User: The target is mRNA interferase: MSSSAAREIRRGDIYWLDSDETGGAIPGIPHPHVVVQDDVFNRSRIASVVVCALSSNLKRIKEPGNVLLEVGEGGLEKPSIVLVSQISAVDKARLGPYIGALSAERVEQILSGLRFQQASFFKR
The starting antibody Fv, numbered sequentially along each chain, is: VH: EVQLVQSGAEVKKPGASVKVSCKASGYTFIDYIMHWVRQAPGQGLEWIGYILLIADRKTYRRKFQGRVTMTADTSTSTVYMELSSLRSEDTAVYYCAREIWSPDSYAMDYWGQGTLVTVSS VL: DVQVTQSPSSLSASVGDRVTITCRSSQSVIDWYGTNQLSWYLHKPGKAPQLLIYEASIRESGVPDRFSGSGSGTDFTLTISSLQPEDFATYYCQQSDMVPFTFGQGTKVEIK

The two are predicted to dock like this:
Amino acid sequence: MSSSAAREIRRGDIYWLDSDETGGAIPGIPHPHVVVQDDVFNRSRIASVVVCALSSNLKRIKEPGNVLLEVGEGGLEKPSIVLVSQISAVDKARLGPYIGALSAERVEQILSGLRFQQASFFKR
Amino acid sequence: EVQLVQSGAEVKKPGASVKVSCKASGYTFIDYIMHWVRQAPGQGLEWIGYILLIADRKTYRRKFQGRVTMTADTSTSTVYMELSSLRSEDTAVYYCAREIWSPDSYAMDYWGQGTLVTVSS
Amino acid sequence: DVQVTQSPSSLSASVGDRVTITCRSSQSVIDWYGTNQLSWYLHKPGKAPQLLIYEASIRESGVPDRFSGSGSGTDFTLTISSLQPEDFATYYCQQSDMVPFTFGQGTKVEIK
Repeated sequence: MSSSAAREIRRGDIYWLDSDETGGAIPGIPHPHVVVQDDVFNRSRIASVVVCALSSNLKRIKEPGNVLLEVGEGGLEKPSIVLVSQISAVDKARLGPYIGALSAERVEQILSGLRFQQASFFKR
Repeated sequence: EVQLVQSGAEVKKPGASVKVSCKASGYTFIDYIMHWVRQAPGQGLEWIGYILLIADRKTYRRKFQGRVTMTADTSTSTVYMELSSLRSEDTAVYYCAREIWSPDSYAMDYWGQGTLVTVSS
Repeated sequence: DVQVTQSPSSLSASVGDRVTITCRSSQSVIDWYGTNQLSWYLHKPGKAPQLLIYEASIRESGVPDRFSGSGSGTDFTLTISSLQPEDFATYYCQQSDMVPFTFGQGTKVEIK
């Protein structure tokens, strides 16, 4: 039994993650990330998980495809925006504490935002 | 340059509603967050809430939830705050305030002149 | 809610004095990017509040350099290095890390 405390990672789950894992500017200050990887991969032996960063800066709603969350949603106590442009792959073992989960509807909004950003990129 | 011009003073009876306007000029209206803050006589500043104009999303302080409504008219660059079911303790000067243009701050850099709302008991 | 407490509630000082006002929050106001979400305002009777300092220590444009802010996390200080007659006002700190955004109770500065 390699890990007795391992918890199943699911799409829409929100975790604390150190900025160093995602290239943040200030080392050691964790902030929330939401899992956007399909559960087929989350349940697999693949060591990494794909996440999007969250921001408490509401002005970032102007960036294409971002999703504005309600205060308190998913266990988040601050105003929060999912940053679809800050997508990254991180080691599953490096995920910090679990915060909560977004609804399936919210996950679909995030996936739509990712698709919109990709389409905007290719139209340039 | 940047200006926030509010509507004039109001005198209201308990149970009525008041709608205060705040007309913005000198900047790109929709790009900014607008806050509302009040000060009752002899009291400090109290944050009421904000409207995120580009997304038409509002956040209210819990004590005002259900009594306050913030709206905007982008064609006139005007934000409104309506407060219903007025009580004598709602007597205050009401300010609109623009959030500073910074990715890292929610500070309020420009303020309206204030609107005195008096609720007679 | 994050409580924000100022000290002192009032003070009297002479022109030229160094004035220090403290602000304490009930929890850290450092956001997810390491920014202290604390600002200082000046408020005179009959006038709108005026932003002095944001992010704990950044002076707003047009604010005289006699005003400075310091501190991090839960403890913050506004300093007026040499008090001027126009500095008679009530000063407020405000946290903007957690909703609801909250102001301190104010510090009234009176010129002798």

Reply: Every structure and every effect on binding described here is a computed prediction, not a measurement.

User: What does heavy-chain W101D + light-chain Y33W do?

Reply: Heavy-chain W101 lies against target K59 and K62, and light-chain Y33 against target S55. The modelled interface improves, and both mutations carry forward. W33 touches target H31 and S55 and hydrogen-bonds to S55. D101 has no steady partner, and heavy-chain D31 loses its salt bridge to target K62. The larger ring at 33 may help, but neither mutation is tested alone.

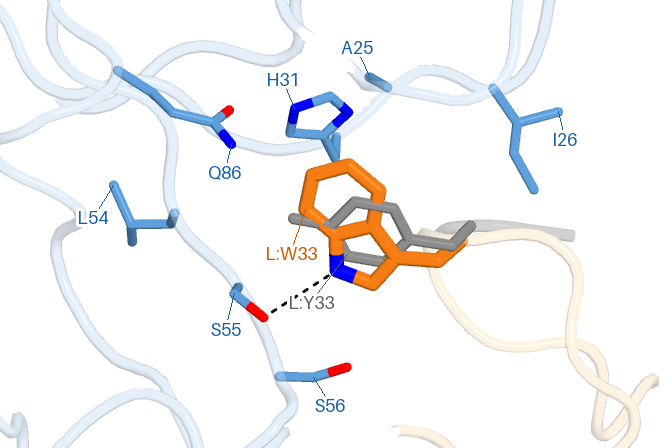
Light-chain Y33W is shown near target H31, L54 and S55, with the old side chain gray, the new one orange and target residues blue. In every panel, a dashed line is a polar contact in that particular model; the text goes by what most predictions agree on, which may be fewer bonds.

User: What about light-chain W32D?

Reply: W32, in CDR-L1, nestles among target W16, H31, P32, L54, S55, S56, L76 and K78. This candidate is expected to be a much weaker binder than the best design so far. No reliable pose emerges, perhaps because a small, charged side chain cannot cover this partly hydrophobic patch.

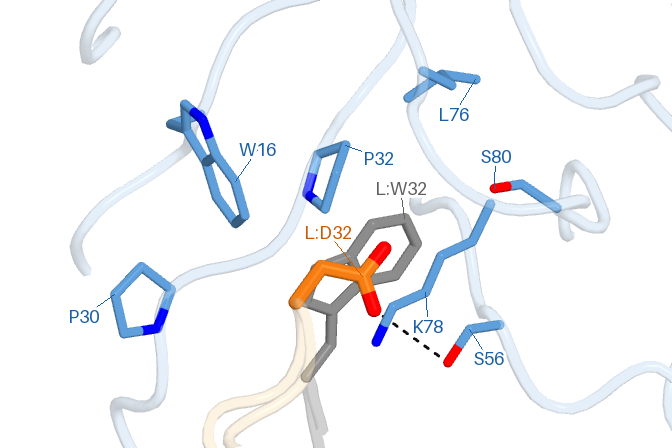
Light-chain W32D is shown with target W16, P32 and K78.

User: And light-chain W32Q?

Reply: Glutamine puts a neutral amide where the ring meets target W16 and P32. The modelled interface deteriorates sharply, with no dependable pose, so charge alone seems not to explain the aspartate result.

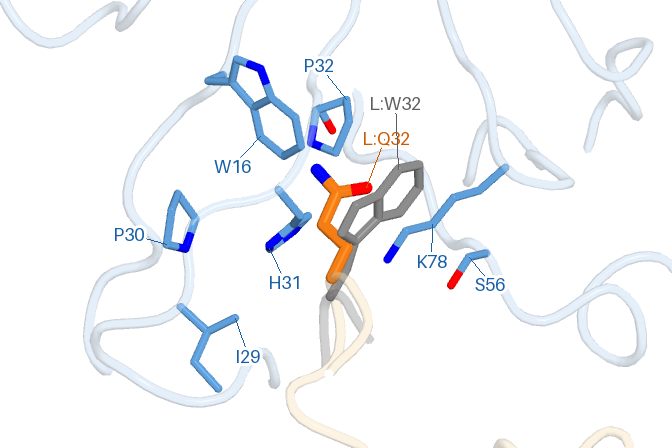
Light-chain W32Q is laid onto the earlier pose beside target W16, H31 and P32.

User: How does light-chain W32T fare?

Reply: Short, branched threonine replaces the same ring. A far weaker binder is expected, and the antibody cannot be placed with confidence. Threonine probably offers too little surface.

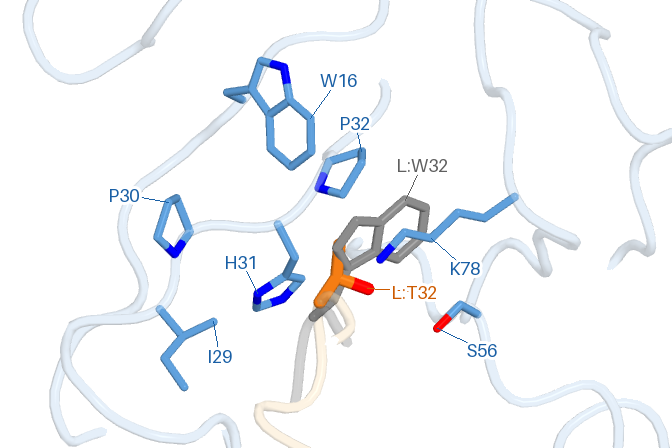
Light-chain W32T is overlaid on the earlier pose near target W16, P32 and S56.

User: What happens with light-chain W32Y?

Reply: Tyrosine offers that patch a smaller aromatic ring. The modelled interface deteriorates. Y32 touches target W16, P32, S56 and K78 and makes a backbone hydrogen bond with H31, but no longer packs against L54, S55 or L76. Light-chain W33 also loses its hydrogen bond to target S55. A single ring appears to do only part of tryptophan's job.

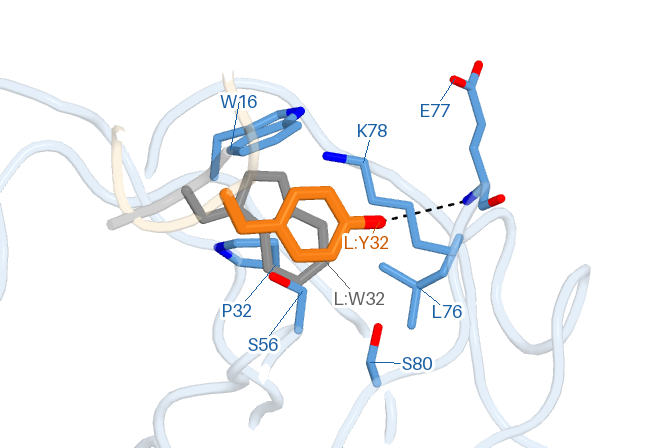
Light-chain W32Y appears among target W16, P32, S56 and K78.

User: And light-chain I30K + W32Y?

Reply: I30 only grazes target K78, while W32 spans its broad patch. This candidate is expected to be a much weaker binder and has no trustworthy pose. Since W32Y alone costs less, I30K seems to add harm, possibly by repelling target K78.

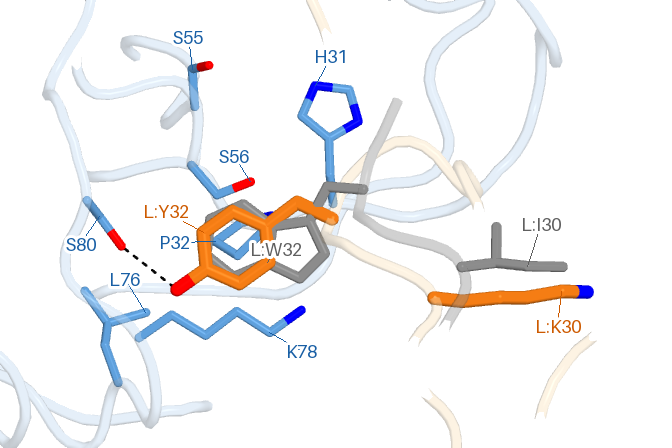
Light-chain I30K + W32Y is shown near target H31, P32 and K78.

User: What comes of heavy-chain S105R + light-chain V99L?

Reply: Heavy-chain S105 makes a backbone hydrogen bond with target K59, and light-chain V99 touches target V71 and P79. The modelled interface is about as good as before, so neither mutation is kept. R105 retains the bond, which likely needs no particular side chain, and L99 still meets target P79.

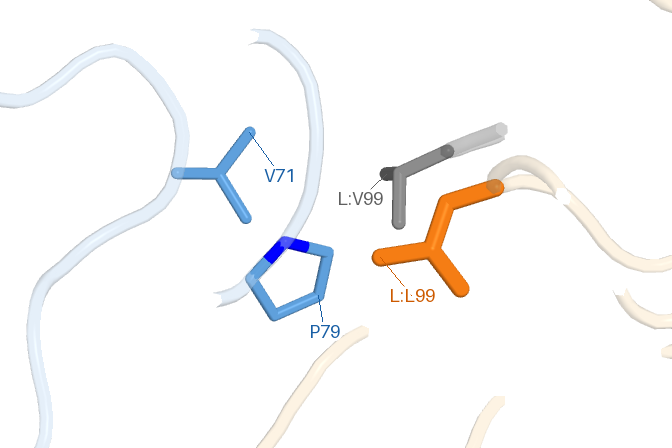
Light-chain V99L is drawn beside target V71 and P79.

User: What about light-chain W32R?

Reply: Arginine replaces the ring lying against target W16, P32 and K78. The modelled interface deteriorates severely, leaving no credible pose. Length apparently cannot substitute for a broad ring, and positive charge may sit poorly near target K78.

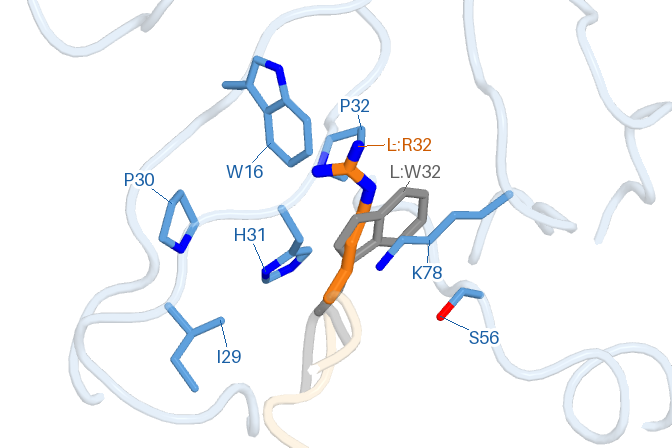
Light-chain W32R is placed on the earlier pose with target W16, P32 and K78.

User: How about heavy-chain Y106Q + light-chain D97K?

Reply: Heavy-chain Y106 hydrogen-bonds to the backbone of target S56 and L58 and leans on L58, while light-chain D97 forms a salt bridge with target K78. The candidate is expected to be a weaker binder. Both new residues merely brush target K78, and light-chain W32 loses its packing against target H31 and K78. The charge reversal is a plausible cause, though it is not isolated.

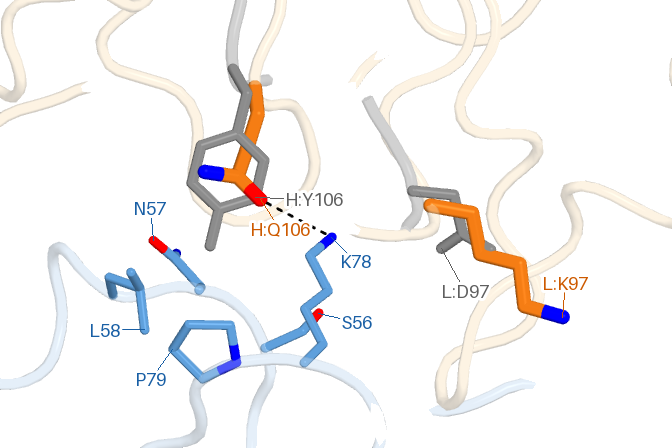
Heavy-chain Y106Q + light-chain D97K is shown with target S56, L58 and K78.

User: What does heavy-chain S105D do?

Reply: S105, in CDR-H3, has that backbone bond with target K59. The modelled interface holds roughly level, and serine stays. Aspartate preserves the bond just as arginine does, suggesting that charge matters little here.

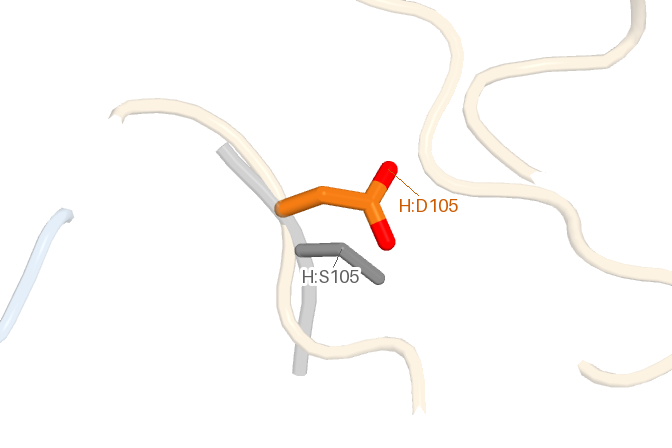
Heavy-chain S105D is shown with no target residue near enough to draw.

User: And heavy-chain Y50F?

Reply: Y50, in CDR-H2, rests on target L58. The modelled interface improves, making this the best design so far. F50 keeps that contact, while light-chain W33 moves its hydrogen bond from target S55 to the backbone of L54. Shedding a hydroxyl may suit the nonpolar leucine, but heavy-chain I33 and Y106 stop packing against it, so the contacts give no clear explanation.

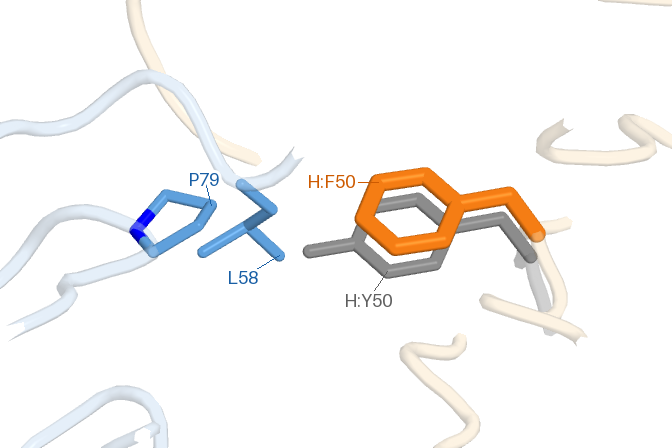
Heavy-chain Y50F appears beside target L58 and P79.

User: How does light-chain W32V fare?

Reply: W32 now touches target S80 as well as its earlier partners. With valine, a weaker binder is expected. The pose shifts, V32 reaches only target P32, and heavy-chain R57 loses its hydrogen bond to target L69. New heavy-chain contacts with target L58, I61 and K62 apparently cannot make up for the missing ring.

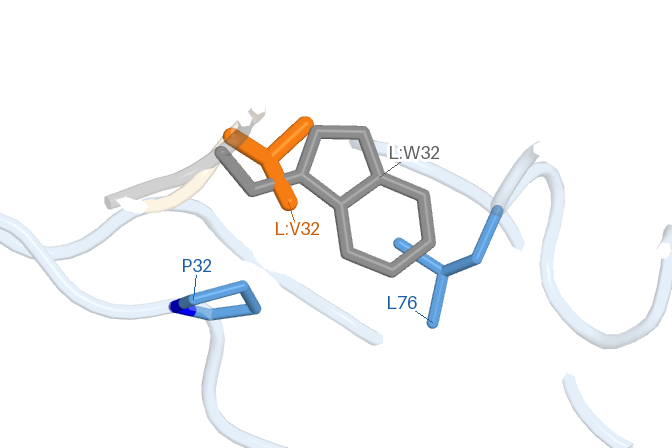
Light-chain W32V is shown near target P32 and L76, with the old binder laid onto the new pose.

User: What about heavy-chain Y106N?

Reply: Y106 still hydrogen-bonds to the backbone of target S56 and L58. Predicted binding is essentially unchanged, and tyrosine stays. N106 only skims target K59, so those bonds seem dispensable. That points tentatively to light-chain D97K as the trouble in the earlier pair.

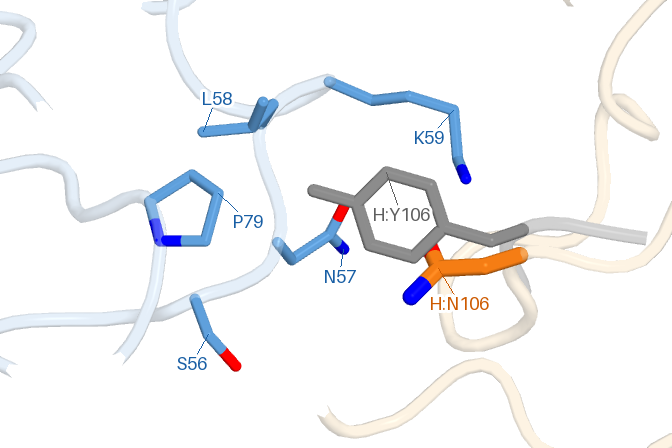
Heavy-chain Y106N is drawn with target S56, L58 and K59.

User: And heavy-chain Y106S + light-chain W32F?

Reply: Heavy-chain Y106 supplies those same bonds, and light-chain W32 covers the patch around target W16. The modelled interface deteriorates greatly. In a shifted pose, S106 has no stable contact, and F32 meets target W16, P32, L76 and I99 but misses L54 through S56. The smaller ring probably contributes, though the two effects cannot be separated.

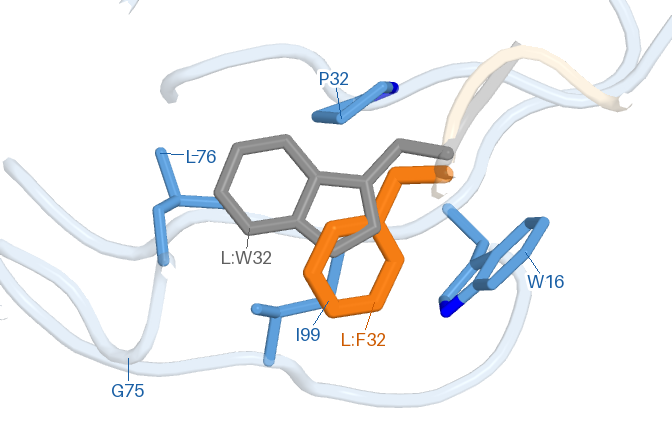
Light-chain W32F is shown near target W16, P32, L76 and I99, with the old binder overlaid on the new pose.

User: What happens with heavy-chain E99D?

Reply: E99, in CDR-H3, forms a salt bridge with target K59. This candidate is expected to be a stronger binder, and the mutation is kept. D99 retains the bridge and also packs against that lysine, which gains contact with heavy-chain I33 and a backbone hydrogen bond with heavy-chain I100. The shorter acid may draw the loop closer.

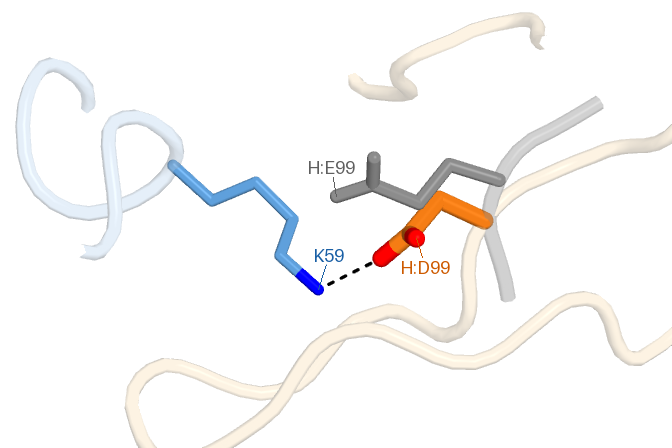
Heavy-chain E99D appears beside target K59.

User: Which design is best overall?

Reply: The one with heavy-chain Y50F + E99D + W101D and light-chain Y33W has a confidently modelled interface and is expected to be a much stronger binder than the start: VH: EVQLVQSGAEVKKPGASVKVSCKASGYTFIDYIMHWVRQAPGQGLEWIGFILLIADRKTYRRKFQGRVTMTADTSTSTVYMELSSLRSEDTAVYYCARDIDSPDSYAMDYWGQGTLVTVSS VL: DVQVTQSPSSLSASVGDRVTITCRSSQSVIDWWGTNQLSWYLHKPGKAPQLLIYEASIRESGVPDRFSGSGSGTDFTLTISSLQPEDFATYYCQQSDMVPFTFGQGTKVEIK

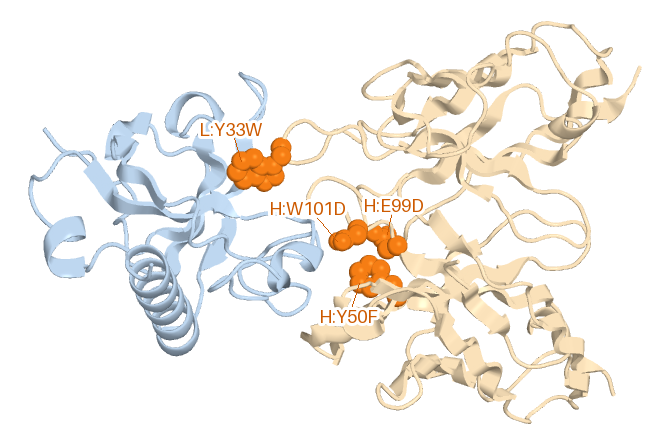
The whole final complex shows the target in pale blue, the binder in pale orange and the side chains that differ from the start as orange spheres.

User: What does this target want from a binder?

Reply: The predictions favor tryptophan at light-chain 32, covering the patch around target W16 and P32. A second tryptophan at light-chain 33 reaches target H31, A53, S55, L83 and Q86, though its benefit is not isolated.

They also favor acids facing the target's lysines: heavy-chain D99 at K59, where aspartate does better than glutamate, and probably light-chain D97 at K78. In the final model, heavy-chain D101 pairs with target K62, and heavy-chain R57 with target E70. Nonpolar heavy-chain F50 and L52 cover target L58, while CDR-H3 makes backbone hydrogen bonds with target N57 and K59.

Heavy-chain 105 tolerates either charge, and 106 accepts asparagine. The predictions argue against placing lysine near target K78 and, most clearly, against replacing light-chain W32, even with another aromatic residue.